# Designing a nanobody against YlxQ

The target is the putative ribosomal protein YlxQ from Bacillota.

Target sequence: MTPNKILSLLGMAQKAGKISGGAFQVEQSVKSKKARLVIISEDMSERSAKQYKDMCSYHKVPLVKYGDMESLGHAIGKEYRAAVAVNDAGFAESLLKLINASDNGGSRING

Starting nanobody, numbered sequentially rather than by an antibody scheme: QVQLVESGGGLVQPGRSLRLSCAASGYTLKYLYIAWYRQAPGKQRELVASIDQFGTTEYADSVKGRFTISRDNGKNTVYLQMNSLKPEDTAVYYCNVYYPDYWGQGTQVTVSS

Folding the sequences together gives this model.
Amino acid sequence: MTPNKILSLLGMAQKAGKISGGAFQVEQSVKSKKARLVIISEDMSERSAKQYKDMCSYHKVPLVKYGDMESLGHAIGKEYRAAVAVNDAGFAESLLKLINASDNGGSRING
Amino acid sequence: QVQLVESGGGLVQPGRSLRLSCAASGYTLKYLYIAWYRQAPGKQRELVASIDQFGTTEYADSVKGRFTISRDNGKNTVYLQMNSLKPEDTAVYYCNVYYPDYWGQGTQVTVSS
């Protein structure tokens, strides 16, 4: 279960109390300036994804698409999560580095 | 470790153009909100232009129509094209990444006849 460093690191951030999971908690984290990174699932609807894009753009919080609702949920000990906020700068930097490196082998995100 | 290096400043006559560059190393700019700030002697640092990860830009009223911010993610670099320069544009120009709040050391722009 170590082949996915991104989901493992997300789980460690959850155990450290640095994750807000779910639409309401993510929104509150971004608006209260706690969020350092927002991750939304790749299987999120275009309508919902646009709402997160607009919110994160306004508040200047990095936004990435990664995983799916099941994998994001399981990484933080839940069934399904379409969105999570990472509330710690160190975890956020590490996750972005890993997500960007994962992207180097080919495009995973298109439009 | 993230480093931001500004370049392209100099002494120019009014009405001329300069292009500033902000090159990043140690981190990708792809996901980040990037801004140019400037600080003239005796004044507070002010936002000049910004660009987010989606390409949305903002400009200070004093530079709208004259300055253009742009991003080249392939070169991990952000640019500020400064046209129709005026003496009041004289300042040290700084590149800034909002999260995790990194600043370059600045590049001097002097507009004088």

Every structure and outcome here is a computed prediction, and none has been confirmed by experiment.

## CDR1 and CDR2 along the target's loop and strand

Problem: The binder's Tyr33 rests on target Lys60, and its Gln53 hydrogen-bonds to the backbone of target Leu63. Does changing Tyr33 to Leu and Gln53 to Met compromise predicted recognition?

Solution: Yes, severely, so the starting sequence remains the working design. The mutant has no reliable placement. Methionine cannot reproduce glutamine's amide hydrogen bond, though either change could be responsible.

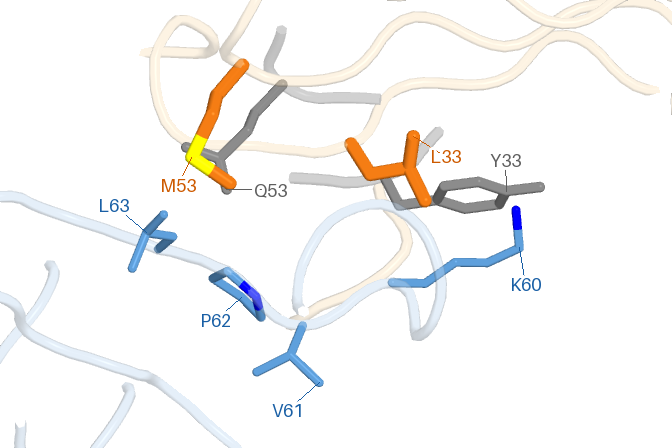
Tyr33 to Leu and Gln53 to Met near target Lys60 and Leu63, with old side chains gray, new ones orange and target residues blue. Here and below, any dashes link polar atoms that lie close in one sampled model; the text counts only contacts that most of the models share.

Problem: The binder's Tyr33 touches target Lys60, and its Asp52 hydrogen-bonds to target Ser57. Is Tyr33 to Asn with Asp52 to Met expected to enhance or reduce affinity?

Solution: It is expected to reduce it greatly. No convincing complex emerges, perhaps because an aromatic surface and a hydrogen-bonding carboxylate disappear together.

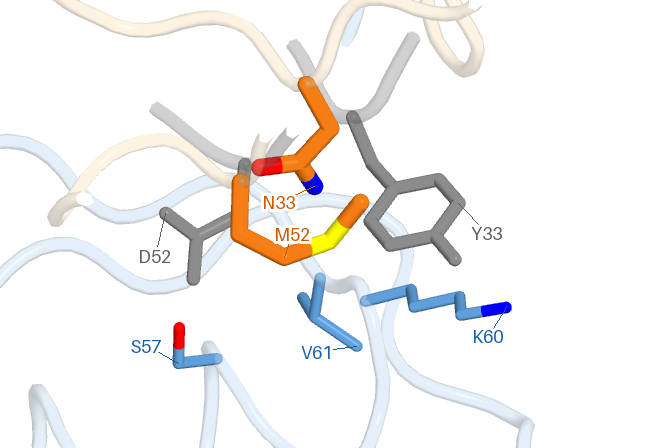
Tyr33 to Asn and Asp52 to Met beside target Ser57 and Lys60.

Problem: The binder's Leu32 grazes target Pro62, and its Gln53 bonds to target Leu63. True or false: Leu32 to Glu with Gln53 to Phe would favor predicted binding.

Solution: False; it is predicted to disfavor binding strongly. The mutant's position is uncertain. A charge beside nonpolar proline and a ring replacing the amide are both plausible costs.

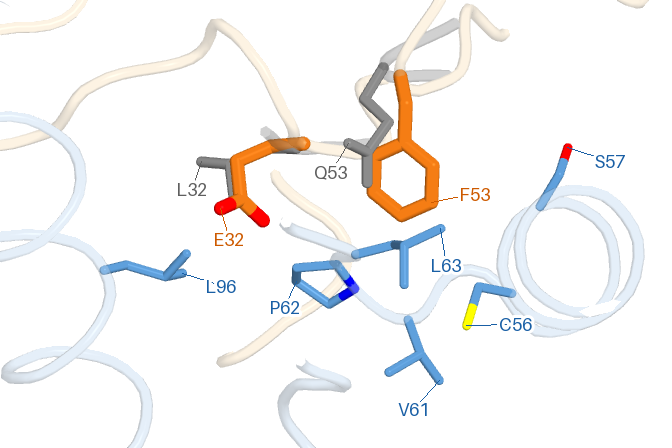
Leu32 to Glu and Gln53 to Phe, overlaid on the earlier pose near target Pro62 and Leu63.

## The binding loops and the target's helices

Problem: The binder's Tyr27 lies against target Glu93 and Leu96, while its Pro100 makes no lasting contact. Is a mutant with Tyr27 to Asn and Pro100 to Trp expected to keep, gain or lose binding?

Solution: It is expected to gain substantially, and it becomes the working design. Asn27 hydrogen-bonds to the backbone of target Glu93 and touches Lys97. Trp100 bonds to the backbone of target Arg36 and covers Ala92, Glu93 and Leu96. The binder's Gln1 and Tyr102 also engage target Glu93, although its Lys30 loses a salt bridge to target Asp103. Tryptophan plausibly suits this site by combining a broad ring with a hydrogen-bond donor, but this mutant cannot separate the two changes.

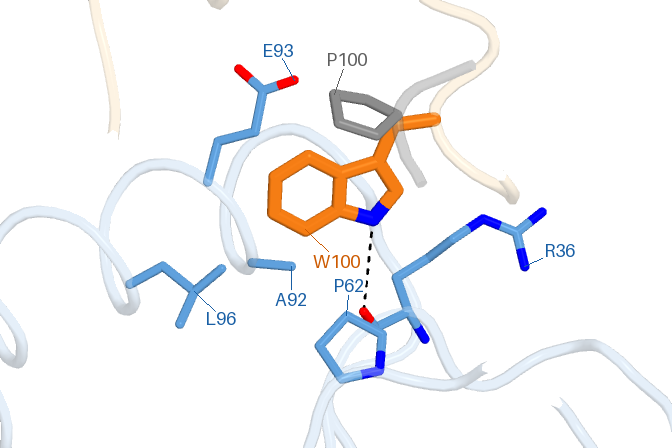
Pro100 to Trp among target Arg36, Ala92, Glu93 and Leu96.

Problem: The binder's Leu32 now touches target Pro62 and Leu96, and its Asp52 bonds to target Ser57. Does Leu32 to Phe with Asp52 to Tyr compromise predicted recognition?

Solution: Yes, badly, and the working design stands. No dependable arrangement is found. The larger rings may crowd the interface, or the aspartate's bond may be missed.

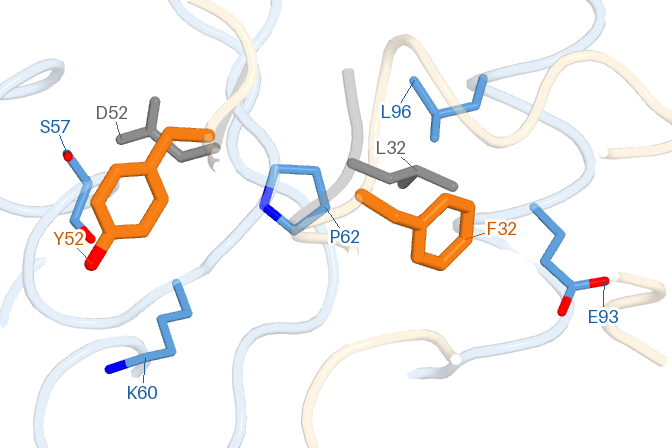
Leu32 to Phe and Asp52 to Tyr, overlaid on the earlier pose near target Ser57, Pro62 and Leu96.

Problem: The binder's Phe54, in CDR2, sits against target Lys53, Ser57 and Leu63. Is Phe54 to His expected to enhance or reduce affinity?

Solution: A large reduction is expected. The mutant cannot be placed with confidence. Histidine is smaller and more polar, which suggests that this patch prefers a hydrophobic ring.

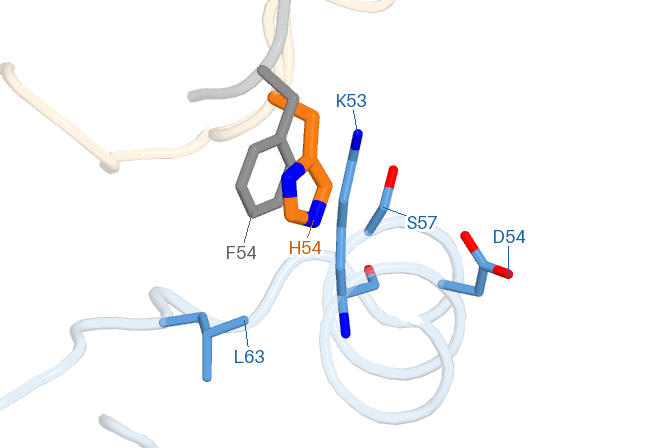
Phe54 to His, overlaid on the earlier pose beside target Lys53, Ser57 and Leu63.

## Around target Arg36 and the stretch from Lys60 to Leu63

Problem: The binder's Tyr99, in CDR3, touches target Lys33, Arg36, Lys60 and Val61 and hydrogen-bonds to the backbone of target His59. True or false: relative to the working design, Tyr99 to Leu would favor predicted binding.

Solution: True, and Leu99 joins the working design. It keeps only the contacts with target Arg36 and Val61, but the binder's Thr28 gains target Leu96 and its Lys30 regains the salt bridge to target Asp103. A smaller side chain may let the whole binder settle better, outweighing the local losses.

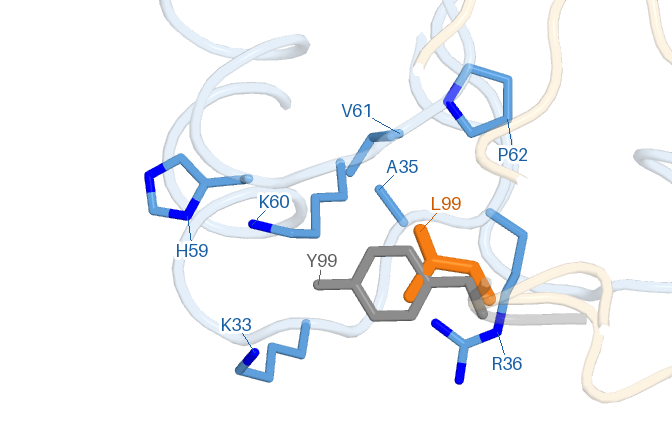
Tyr99 to Leu near target Arg36, His59, Lys60 and Val61.

Problem: The binder's Leu32 meets target Pro62, and its Tyr33 meets target Lys60. Should we expect Leu32 to Phe with Tyr33 to Phe to keep, gain or lose binding?

Solution: A loss is expected. Both contacts persist and Phe32 adds target Leu96, but the binder's Thr28 leaves that residue and its Trp100 loses the bond to target Arg36. Extra bulk may displace neighbors, though the missing tyrosine hydroxyl could also matter.

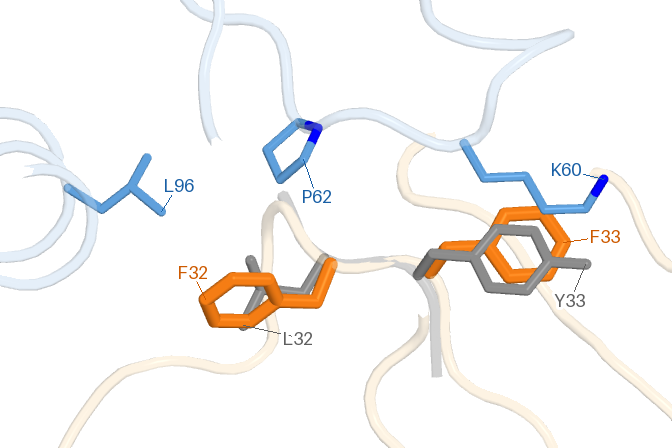
Leu32 to Phe and Tyr33 to Phe beside target Lys60, Pro62 and Leu96.

Problem: The binder's Gln53 hydrogen-bonds to the target's strand backbone at Leu63. Does Gln53 to Leu compromise predicted recognition?

Solution: Yes, severely. Leucine still rests against target Leu63, but its side chain cannot form a hydrogen bond. Nonpolar contact appears to be a poor substitute here.

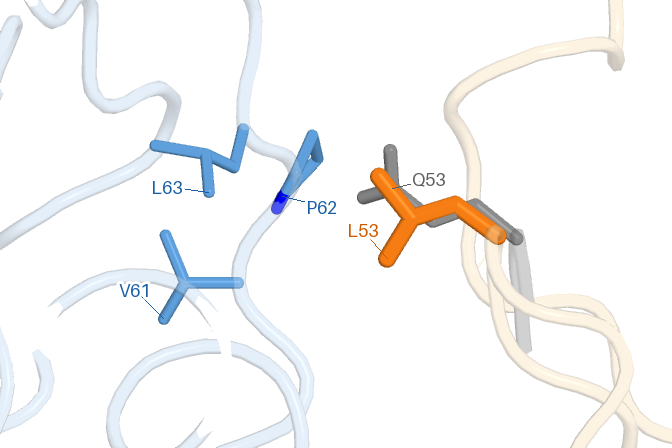
Gln53 to Leu beside target Val61, Pro62 and Leu63.

Problem: The binder's Thr28 touches target Leu96 and Asn100, and its Leu32 touches target Pro62. Is Thr28 to Gln with Leu32 to Ile expected to enhance or reduce affinity?

Solution: It is expected to reduce it sharply. Ile32 retains target Pro62, which the binder's Trp100 now also reaches, but Gln28 merely brushes target Asn100 and the binder's Lys30 loses its salt bridge. Compact threonine may fit the helix better, although neither change is isolated.

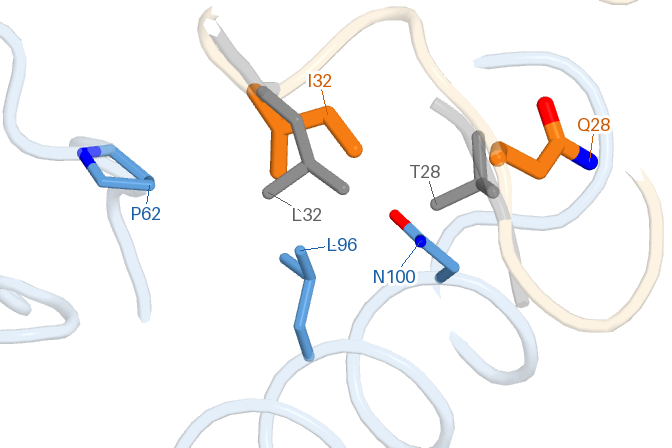
Thr28 to Gln and Leu32 to Ile near target Pro62, Leu96 and Asn100.

Problem: The binder's Gln53 reaches the backbone of target Leu63 with its amide. True or false: Gln53 to Asn would favor predicted binding.

Solution: False; predicted binding is far weaker. Asn53 hardly reaches target Leu63, and the bond is gone. Asparagine carries the same amide on a chain one carbon shorter, so length seems to matter along with chemistry.

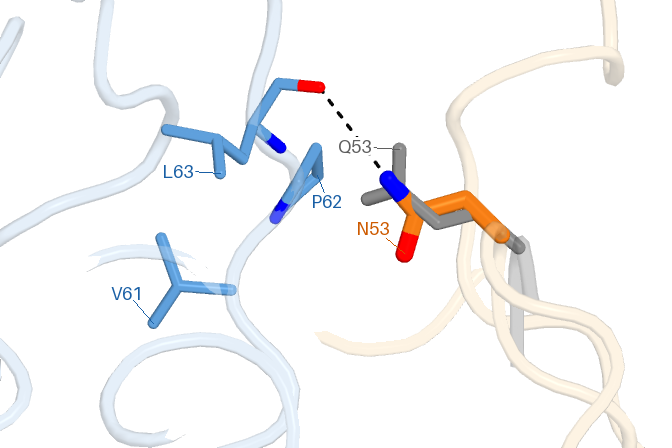
Gln53 to Asn beside target Pro62 and Leu63.

## CDR3 and CDR1 across the target's loop and last helix

Problem: The binder's Leu99 touches target Arg36 and Val61, while its Trp100 bonds to target Arg36 and covers Ala92, Glu93 and Leu96. Is Leu99 to Arg with Trp100 to Pro expected to keep, gain or lose binding?

Solution: It is expected to keep about the same binding, and the working design is unchanged. Pro100 only skims target Arg36 and Glu93, and the binder's Val2, Thr28 and Leu32 lose contacts. Arg99 hydrogen-bonds to the backbone of target Lys33 and lies against Arg36 despite their like charges. That bond may compensate, but the contacts do not fully explain the result.

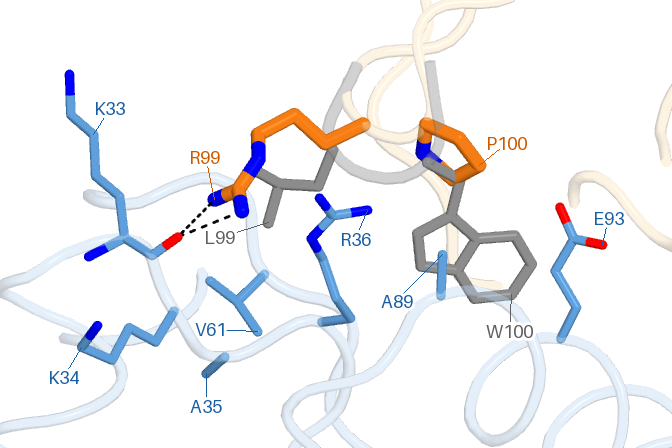
Leu99 to Arg and Trp100 to Pro near target Lys33, Arg36 and Glu93.

Problem: The binder's Asn27 bonds to target Glu93 and touches Lys97, and its Tyr33 rests on target Lys60. Does Asn27 to Lys with Tyr33 to Gln compromise predicted recognition?

Solution: Yes, heavily. No trustworthy pose results. The new lysine might repel target Lys97, and glutamine offers target Lys60 no aromatic face.

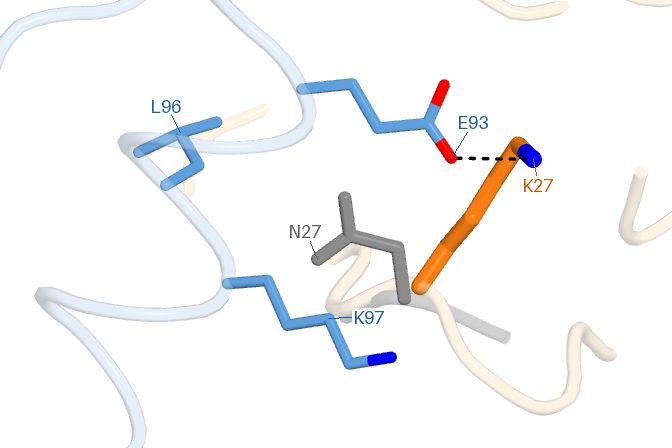
Asn27 to Lys near target Glu93, Leu96 and Lys97.

Problem: The binder's Tyr98 also lies against target Lys60. Is Tyr98 to Asn expected to enhance or reduce affinity?

Solution: It is expected to reduce it. Asn98 has no persistent contact with the target, probably because it is too short to lie along the lysine's hydrocarbon chain.

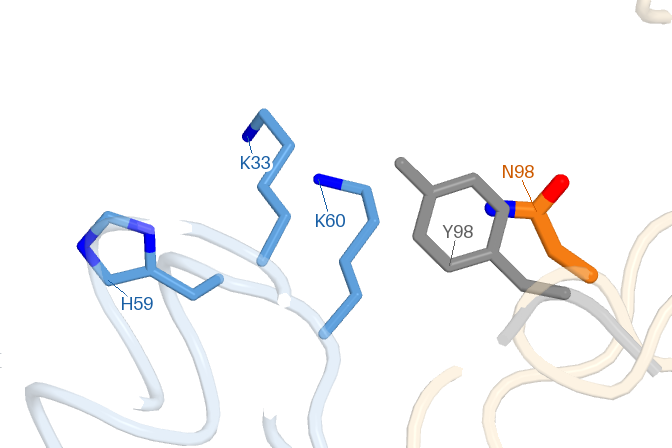
Tyr98 to Asn near target Lys33, His59 and Lys60.

Problem: The binder's Trp100 spans target Arg36 and the helix bearing Ala92, Glu93 and Leu96. True or false: Trp100 to Arg would favor predicted binding.

Solution: False; it is predicted to disfavor binding greatly. Arg100 finds no stable partner, the binder's Leu99 loses target Arg36 and Val61, and its Thr28 loses target Leu96. A flexible, charged chain apparently cannot replace a ring that helps seat CDR3.

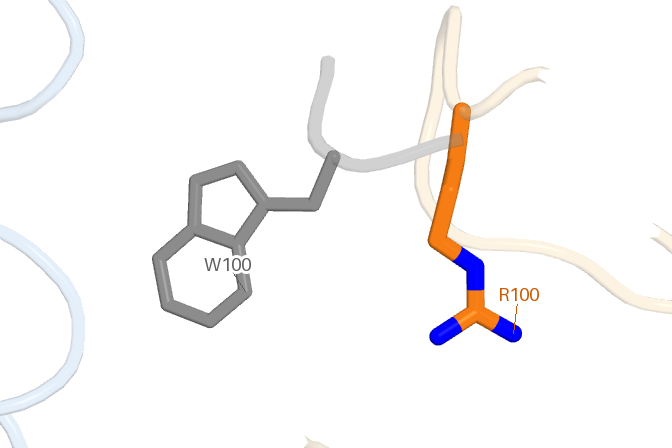
Trp100 to Arg, with the old binder overlaid on the new pose and no target residue close enough to draw.

Problem: The binder's Tyr31 contacts target Val64, Leu96 and Asn100 and hydrogen-bonds to Asp103. Should we expect Tyr31 to Val to keep, gain or lose binding?

Solution: A large loss is expected. Val31 retains only target Val64 and Leu96. Nearby contacts rearrange, with the binder's Asn27 trading target Glu93 and Lys97 for a bond to target Asn100. Valine seems to serve the hydrophobic patch while falling short of its polar rim.

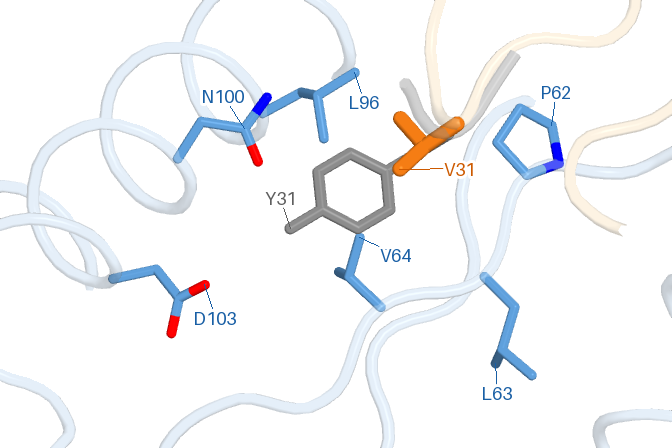
Tyr31 to Val among target Val64, Leu96, Asn100 and Asp103.

Problem: The binder's Asn27 bonds to the backbone of target Glu93, and its Trp100 to that of target Arg36. Does Asn27 to Tyr with Trp100 to Pro compromise predicted recognition?

Solution: Yes, severely. Tyr27 touches target Glu93 without the bond, Pro100 makes no lasting contact, and the binder's Gln1 and Val2 lose their backbone bonds to target Glu93. This reversal suggests that Asn27 and Trp100 remain valuable as a pair alongside Leu99.

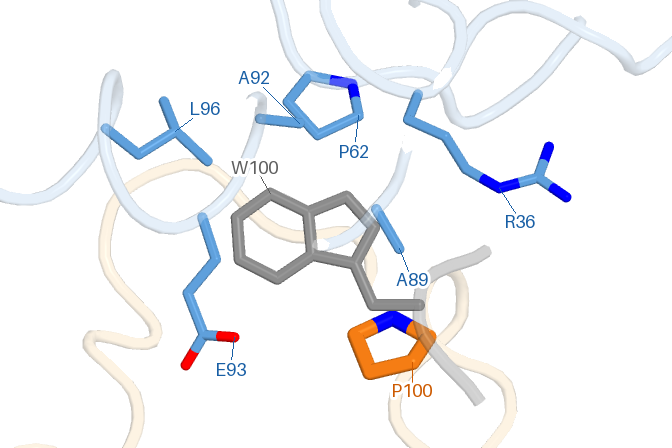
Trp100 to Pro near target Arg36, Ala92, Glu93 and Leu96.

Problem: The binder's Tyr31 covers target Val64, Leu96 and Asn100, and its Leu99 meets target Arg36 and Val61. Is Tyr31 to Asp with Leu99 to Phe expected to enhance or reduce affinity?

Solution: A steep reduction is expected. The complex is too uncertain to read contacts from. A carboxylate facing hydrophobic residues is a likely cost, and renewed bulk at binder position 99 may add to it.

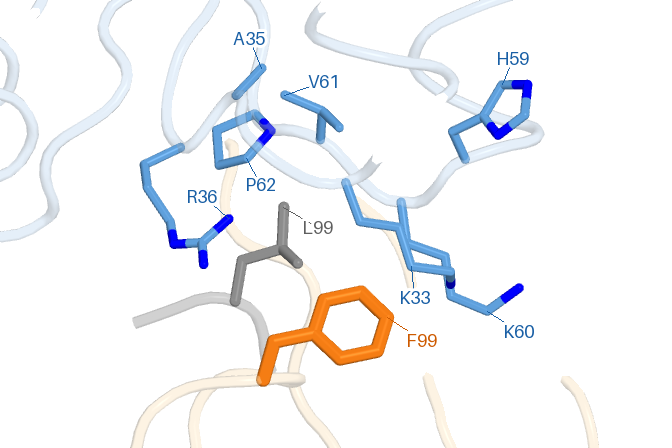
Leu99 to Phe, overlaid on the earlier pose near target Arg36, Lys60 and Val61.

Problem: The binder's Tyr31 reaches across target Val64, Leu96 and Asn100 to bond with Asp103. True or false: Tyr31 to His would favor predicted binding.

Solution: False; predicted binding weakens. His31 keeps target Val64 and Leu96 but bonds to Asn100 instead of Asp103, and the binder's Lys30 loses its salt bridge. Retaining a ring and a hydrogen bond may explain why histidine costs less than valine.

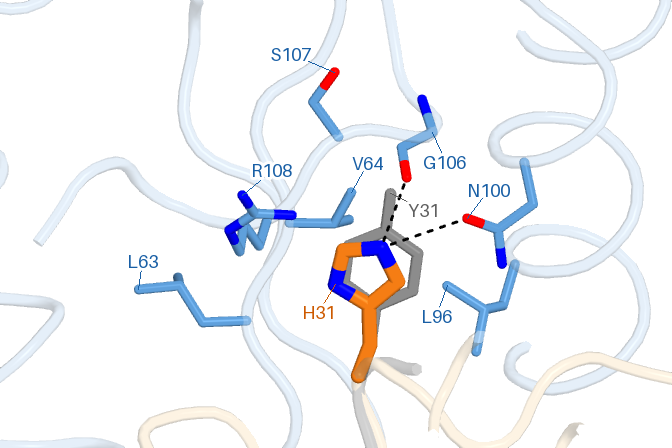
Tyr31 to His near target Val64, Leu96 and Asn100.

## The whole interface

The best design carries Tyr27 to Asn, Tyr99 to Leu and Pro100 to Trp. It is predicted to bind far better than the start, with moderate confidence in the modelled interface.

Final sequence: QVQLVESGGGLVQPGRSLRLSCAASGNTLKYLYIAWYRQAPGKQRELVASIDQFGTTEYADSVKGRFTISRDNGKNTVYLQMNSLKPEDTAVYYCNVYLWDYWGQGTQVTVSS

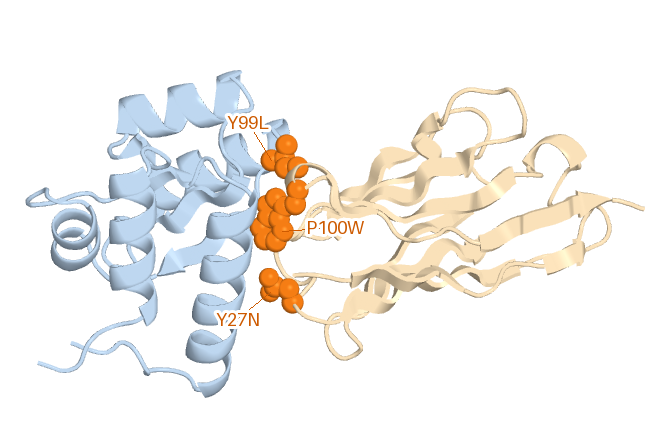
The final complex, with the target pale blue, the binder pale orange and the changed side chains as orange spheres.

The predictions favor a binder that combines aromatic surfaces with hydrogen bonds to the target's backbone. Single changes give the firmest guidance. Binder position 31 favors tyrosine, spanning target Val64 and Leu96 to reach Asp103. Position 53 favors an amide long enough to reach target Leu63, position 54 a hydrophobic ring against target Lys53 and Ser57, and position 98 a ring against target Lys60. Leucine beats tyrosine at 99, and tryptophan at 100 links target Arg36 to the helix, although Arg99 with Pro100 fares about as well.

Paired changes give weaker support for keeping the binder's compact, polar Asn27 and Thr28, aliphatic Leu32, aromatic Tyr33 and hydrogen-bonding Asp52. The predictions discourage shortening Gln53 or removing its amide, shrinking the rings at 31, 54 and 98, and placing arginine at 100. They also caution against judging a side chain by its own contacts alone, since a local gain can accompany losses elsewhere.